A minibinder for the exposed strand edge of CheW

A site that mixes bare backbone, hydrocarbon and charge sets a binder an awkward problem: it must replace the hydrogen bonds that water made and cover the nonpolar surface without stranding a charged group. The site here, on the chemotaxis protein CheW from Gammaproteobacteria, had an open strand edge beside isoleucines, leucines and valines, with glutamates and arginines close by.

The target sequence was: MSKSTNESISAGNVQQFLTFVLNDETYGVGILHIREIIEYANLTVVPLMPDFISGVINLRGNVVPVINLARRFEHQAKEVGKRTSIIIIDIKDQDGESVEVGMVVDIVNEVIELADSDIAAAPMFGAKIRTDFIQGMGKIDDKLMILLDVNHVLSINELSAVTNIADELTIPFESDIL

The starting binder, 69 residues long, was: GPPPKEYRLRIQIHPKEKKVIFYHVTDPYGTLATKLAEIPFDPNDAASRQRFFEGFKKSLKVWLDYLDQ

In silico complex, binder last:
């Protein structure tokens, strides 16, 4: 006799996002990906990287690559302003290992919840950015907001390249005081 | 002028211990961290994810207030 067990874990009917502004457009990123939020500071420029890589930053002795998200979207990057920030996200490489990457944004806004019914599929046509960067479209007050798929903002090859360079730049002796 | 804004909001997820810790980090190398909150966290539990969301929201407000000083 087989017993039917419905042990699917309830994730609830909502998803939770950090919202941010980039070139006067609001975007969302899932809060479970976020590890640090940092005021923009001077980055160490690394030669021979794509122009959408602004440089690297040192996080507790680990060198983390930073994406200029506007340039990744093939848009014009704004000048650094008072509220320019770096969002450090955790993504998975092709081996399932955690990798940290920074994203430069113009303003960090707030965290929100969206019901699944308020999230539509990524558009097939007419999106302002590549559709493979889009997890879905969030409906807020009759407006649509792009929800980023952070695991696809870098291709597998790009992720491998930036992580190899960041690993080569990581200080061998590091202190972990946390 | 005002002091440099090197304040960071850190979210540290400990999956084996089923918890998340929010920190204020006040140095550029990330070594001076003050715990804001420690919350039980199971990504498979909706109530746990809701507590994480509320903790994130409170901690983010603290960071945004510092950024605007």
């Amino acid at each position: 006799m087989s017993k039917s067990t419905n042990e699917s874990i309830s994730a609830g009917n909502v998803q939770q996002f950090l919202t941010f502004v980039l070139n006067d457009e609001t975007y969302g990123v899932g809060i479970l990906h976020i590890r640090e939020i940092i005021e923009y500071a001077n980055l160490t420029v690394v030669p021979l990287m794509p122009d959408f890589i602004s440089g690297v930053i040192n996080l507790r002795g680990n060198v983390v690559p930073v994406i200029n998200l506007a340039r990744r979207f093939e848009h014009q990057a704004k000048e650094v302003g008072k509220r320019t920030s770096i969002i450090i996200i955790d993504i998975k490489d092709q081996d399932g290992e955690s990798v940290e990457v920074g994203m430069v944004v113009d303003i960090v806004n707030e965290v929100i919840e969206l019901a699944d019914s308020d999230i539509a599929a990524a558009p097939m046509f007419g999106a302002k950015i590549r559709t493979d960067f889009i997890q879905g479209m969030g409906k807020i007050d009759d407006k649509l907001m792009i929800l980023l798929d952070v695991n696809h903002v870098l291709s597998i090859n790009e992720l491998s390249a930036v992580t190899n360079i960041a690993d080569e730049l990581t200080i061998p002796f590091e202190s972990d005081i946390l | 002028g005002p002091p440099p804004k090197e304040y960071r909001l850190r979210i540290q997820i400990h999956p084996k211990e089923k918890k998340v810790i929010f920190y204020h980090v006040t140095d550029p190398y990330g070594t001076l961290a003050t715990k804001l909150a420690e919350i039980p966290f199971d990504p498979n539990d909706a109530a746990s994810r809701q507590r994480f969301f509320e903790g994130f929201k409170k901690s983010l407000k603290v960071w945004l207030d510092y950024l605007d000083q």

All structures and binding changes described here were predicted by a computational model rather than observed in experiments.

In the starting complex, binder Leu9 and Ile11, on the first strand, paired through their backbones with target Ile37 and Arg35. The binder's helix ran from target Ile31 and Leu32, past Val111 and Val108, to Arg83. Each mutant was made from the running best and compared with it.

The first mutation, F53M, changed a helix phenylalanine that lay against target Gln16, Ile31, Val111, Ile112 and Glu113. Predicted binding was about the same, and the starting design remained the running best. Methionine kept all of these neighbours except Ile112, so its long, flexible chain probably covered much the same surface as the ring.

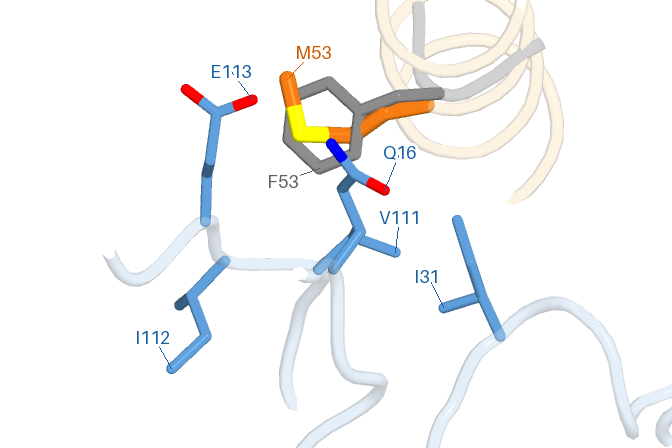
F53M is shown with target Gln16, Ile31, Val111, Ile112 and Glu113, with the old side chain gray, the new one orange and target residues blue. Here and below, any dashes link polar atoms that lie close in one sampled model; only those that persist from model to model count as bonds in the text.

L9Q replaced the strand leucine that both rested on target Ile37 and hydrogen-bonded to its backbone. The mutant ranked far lower and was dropped. Glutamine preserved the backbone bond but lost the packing, while binder Ile13 picked up target Arg35. A polar amide is costly to remove from water, and it was probably poorly repaid beside an isoleucine.

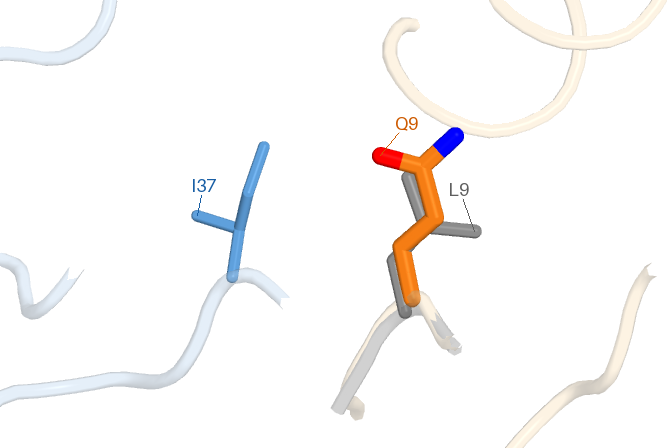
L9Q is shown beside target Ile37.

In the helix, W63F exchanged a tryptophan that touched target Ile37, Ile38 and Val108. Predicted binding was stronger, and this mutant became the running best. Phenylalanine kept both isoleucines and gave up Val108, and binder Tyr7 gained a backbone hydrogen bond with target Glu39. The smaller ring may have let the strands settle together and extend their pairing.

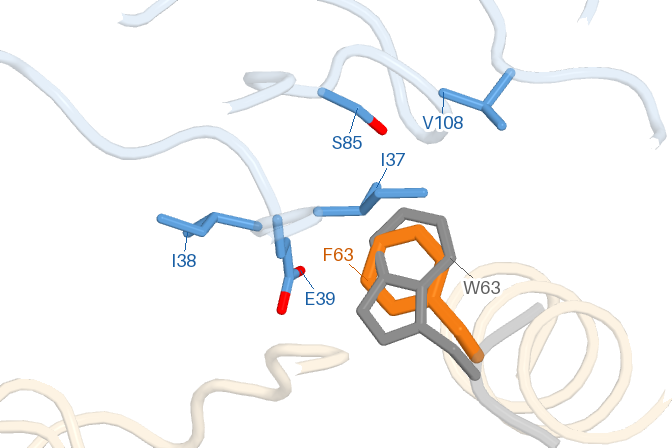
W63F is shown among target Ile37, Ile38, Glu39, Ser85 and Val108.

F53L returned to binder Phe53, which now contacted target Gln16, Val111, Ile112 and Glu113. This mutant ranked lower. Leucine reached only Gln16 and Val111, and despite some new contacts elsewhere, binder Ile11, Phe52 and Phe56 lost their packing against target Arg35, Leu32 and Ile34, respectively. Since methionine had been tolerated, the likely fault was leucine's shorter, branched shape rather than the missing ring.

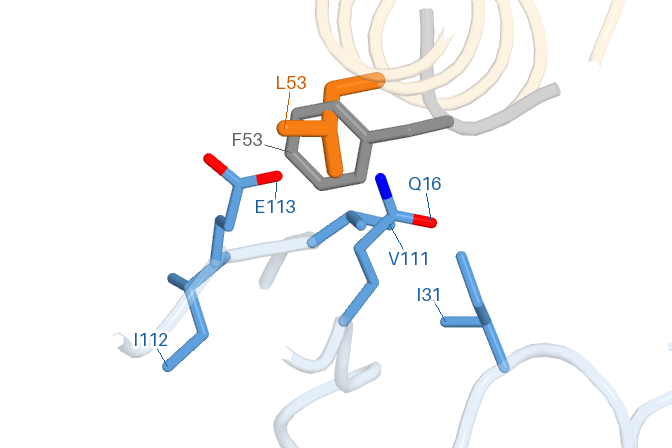
F53L is shown with target Gln16, Ile31, Val111, Ile112 and Glu113.

Just ahead of the binder's first strand, E6Q altered a loop glutamate that only grazed target Ile38 and Glu39. The mutant ranked higher and was carried forward. Glutamine settled against Ile38 and hydrogen-bonded to the backbone of Glu39, and binder Tyr7 engaged Glu39 more fully, although binder Arg49 and Leu64 let go of target Gln16 and Val108. Removing a negative charge beside a target glutamate plausibly allowed the loop to approach.

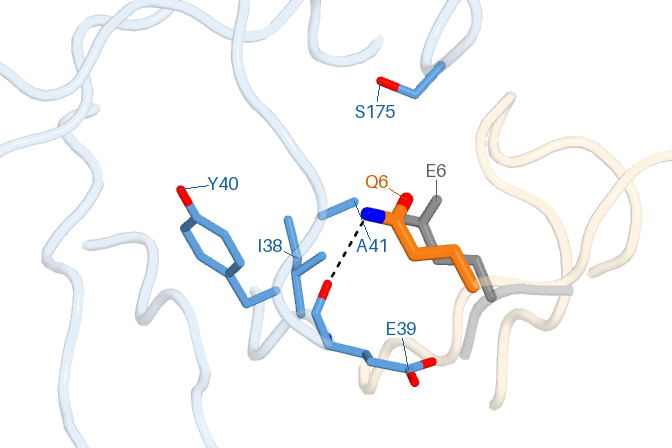
E6Q is shown near target Ile38, Glu39, Tyr40 and Ala41.

F63I put isoleucine in place of the binder ring lying on target Ile37 and Ile38. Predicted binding was weaker, so phenylalanine stayed. Isoleucine made no lasting contact with the target. Binder Tyr7 gained target Ile37, Ile38 and Ser85, but binder Gln6 lost its contacts and Leu67 left target Glu39. Together with the tryptophan result, this suggested a space best filled by a single ring, beyond the reach of a short, branched chain.

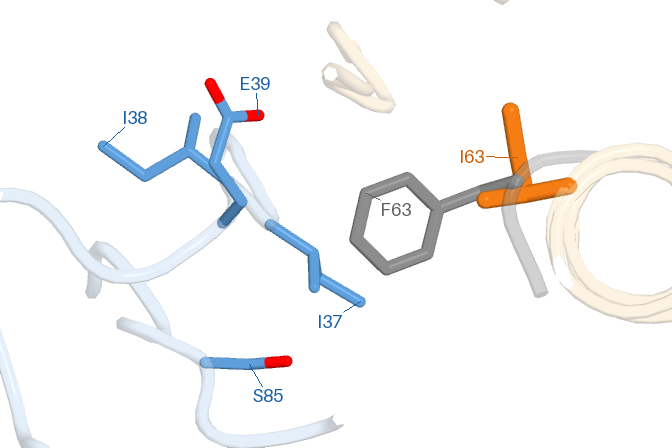
F63I is shown with target Ile37, Ile38, Glu39 and Ser85.

Binder Phe52, changed in F52T, covered target Ile31 and Leu32. The mutant ranked below the running best. Threonine held neither residue, and binder Ile11 and Phe53 came away from target Ile34 and Ile31, though binder Arg49 regained target Gln16. A small polar side chain probably left this hydrophobic patch uncovered and its neighbours less well supported.

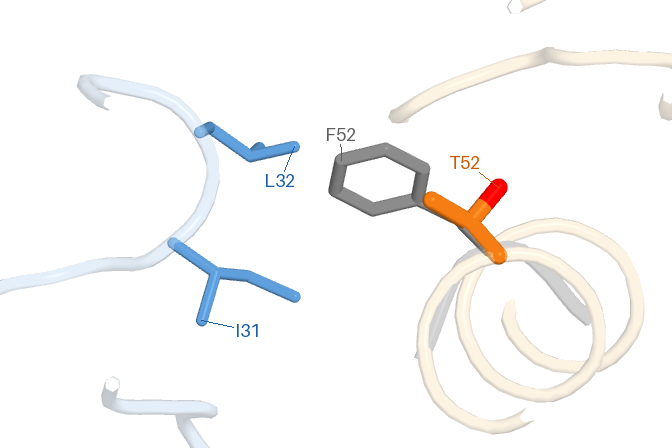
F52T is shown beside target Ile31 and Leu32.

Y66A trimmed a helix tyrosine that had no consistent contact with CheW. Predicted binding was stronger, and the mutation joined W63F and E6Q in the running best. Alanine did not engage the target either, but binder Arg8 now lay against target Glu36, and binder Arg49 and Leu64 recovered target Gln16 and Val108. The effect was presumably indirect, perhaps through alanine's preference for helices, though the contacts did not establish a cause.

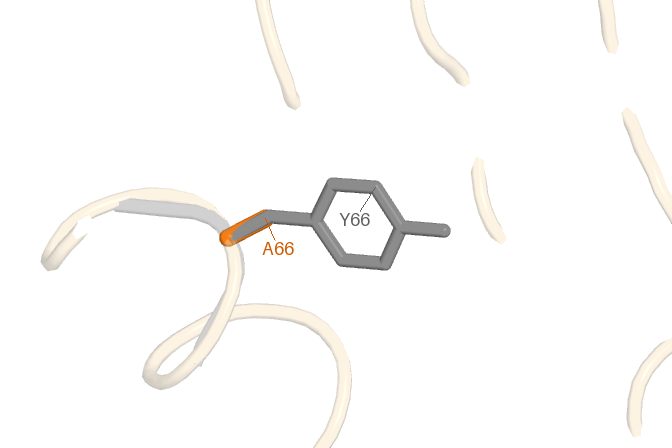
Y66A is shown, with no target residue close enough to draw.

On the binder's third strand, I39E introduced a charge at an isoleucine that had no regular target partner. The ranking hardly moved, and the mutation was not kept. Glutamate also stayed clear of the target, which probably explained the indifference.

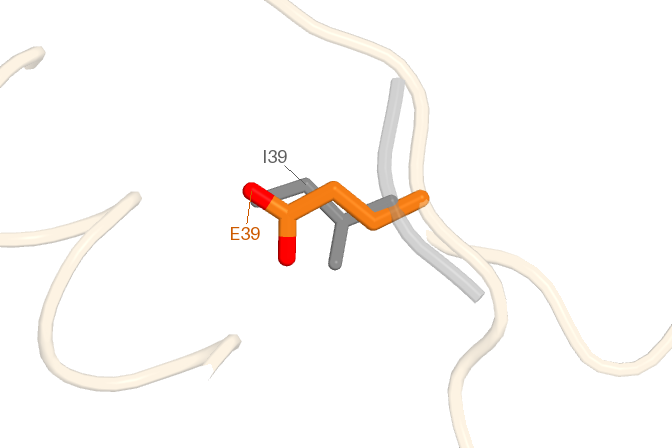
I39E is shown without target residues, none being near enough.

F56M replaced a helix ring seated among target Ile31, Ile34, Ile37 and Val111. Predicted binding was essentially unchanged, and the running best stood. Methionine retained only Ile34 and Val111, and the bond from binder Arg49 to target Gln16 disappeared. As at position 53, a long nonpolar chain seemed an adequate substitute for the ring.

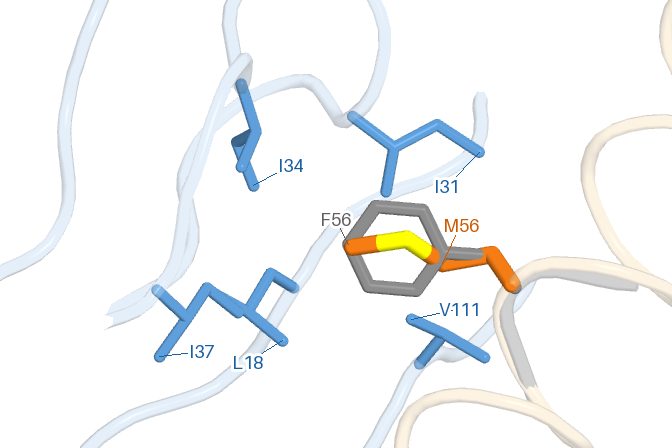
F56M is shown among target Leu18, Ile31, Ile34, Ile37 and Val111.

R10W changed a strand arginine that lay against target Glu36 and formed a salt bridge with it, while sitting near the like charge of target Arg60. The mutant ranked about level, so arginine was retained. Tryptophan rested on both residues, and binder Arg8 now came close to target Arg60. The added packing may have roughly paid for the lost salt bridge, with one repulsion exchanged for another.

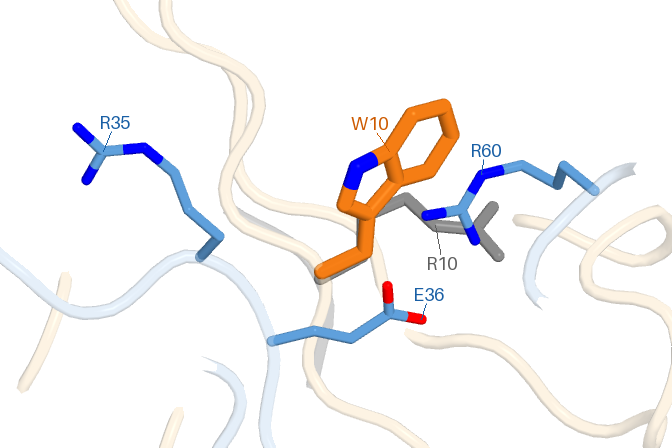
R10W is shown with target Arg35, Glu36 and Arg60.

In L64D, a helix leucine touching target Val108 became aspartate. There was no appreciable change in predicted binding, and leucine stayed. Aspartate left Val108 and formed a salt bridge with target Arg83, apparently trading a nonpolar contact for a charged one of similar worth.

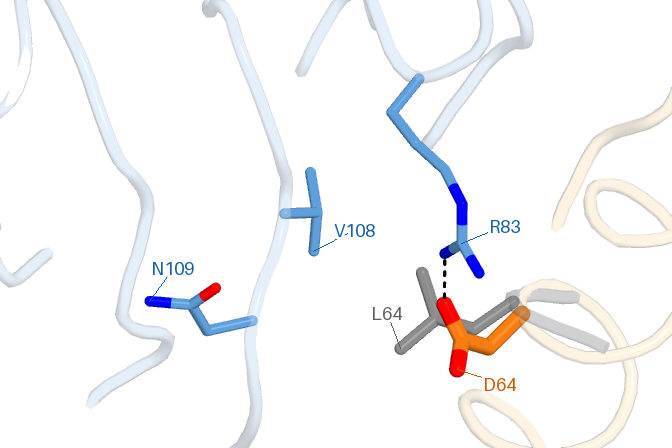
L64D is shown near target Arg83, Val108 and Asn109.

R49K swapped one basic residue for another where the binder's helix made a backbone hydrogen bond to target Gln16. It ranked alongside the running best and was not adopted. Lysine made the same bond, as would be expected of an interaction that did not use the arginine side chain.

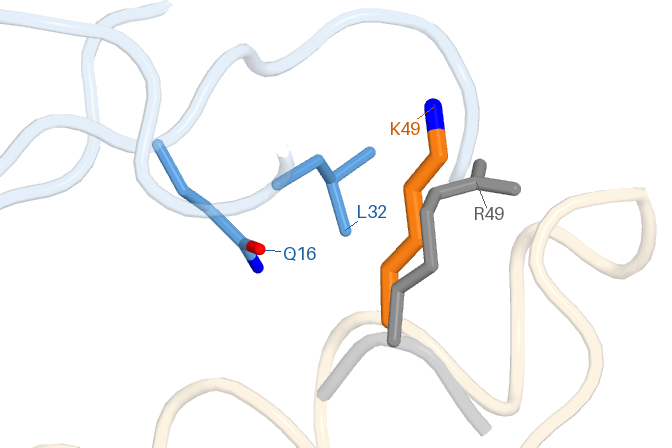
R49K is shown with target Gln16 and Leu32.

Near the end of the binder's helix, L67P replaced a leucine that leaned on target Glu39 and Arg83. Weaker binding was predicted, and the mutant was set aside. Proline held no target residue, and binder Arg8 lost its packing on target Glu36 and binder Arg49 its bond to target Gln16. Proline lacks the amide hydrogen that a helix uses, so local distortion may have compounded the loss of leucine's contacts.

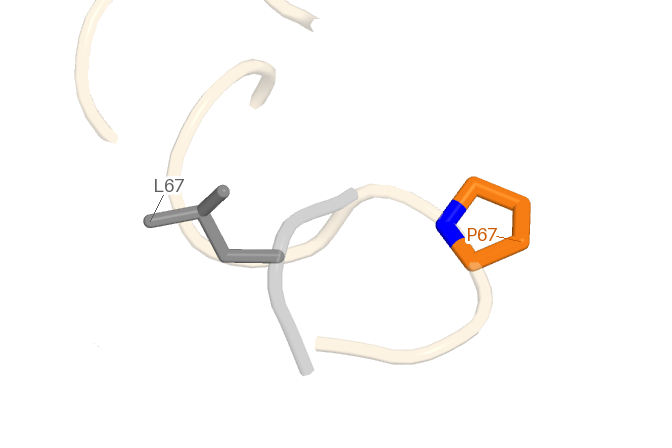
L67P is shown with the old binder laid onto the new pose and no target residue near enough to draw.

Q50E charged a helix glutamine that only brushed target Gln16 and Glu113. The mutant ranked about the same and was not carried forward. The new carboxylate sat near that of target Glu113, but water probably screened the repulsion at so peripheral a position.

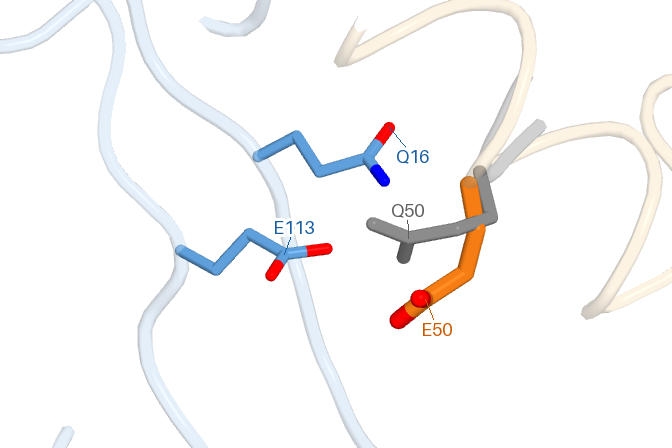
Q50E is shown beside target Gln16 and Glu113.

N44D altered a binder loop asparagine with no persistent target contact. Predicted binding held level, leaving the running best as it was. Aspartate likewise found no partner, consistent with a position outside the interface.

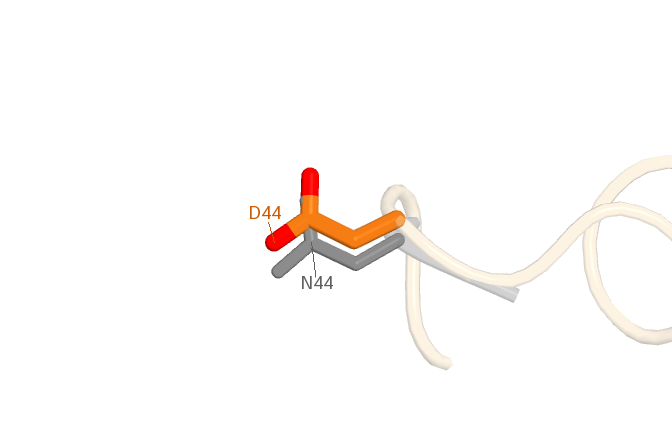
N44D is shown, with no target residue within drawing distance.

The best design overall carried E6Q, W63F and Y66A. It ranked far higher than the start, and its interface was predicted with confidence.

Its sequence was: GPPPKQYRLRIQIHPKEKKVIFYHVTDPYGTLATKLAEIPFDPNDAASRQRFFEGFKKSLKVFLDALDQ

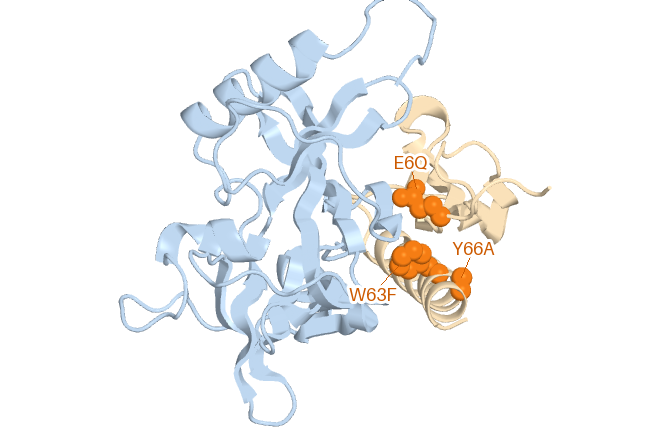
The whole final complex is shown with the target pale blue, the binder pale orange and the side chains that differ from the start as orange spheres.

Taken together, the predictions favored a binder that paired its backbone, at positions 7, 9 and 11, with target Glu39, Ile37 and Arg35, and covered that strand with nonpolar side chains. Leucine at binder position 9 was greatly preferred to glutamine against target Ile37. At binder position 6, beside target Glu39, a neutral amide did better than a carboxylate.

Along the binder's helix, the predictions favored hydrophobic residues of particular shapes. Position 52 suited phenylalanine over target Ile31 and Leu32, positions 53 and 56 accepted phenylalanine or methionine around target Val111, and position 63 preferred phenylalanine to both tryptophan and isoleucine. Leucine served at 67, and alanine outranked tyrosine at 66 without contacting the target. Binder positions 10 and 64 could use either packing or a salt bridge, and the mutations at 39, 44, 49 and 50 made little difference. The things to avoid, by these predictions, were polar replacements at 9 and 52, short branched chains at 53 and 63, and proline at 67.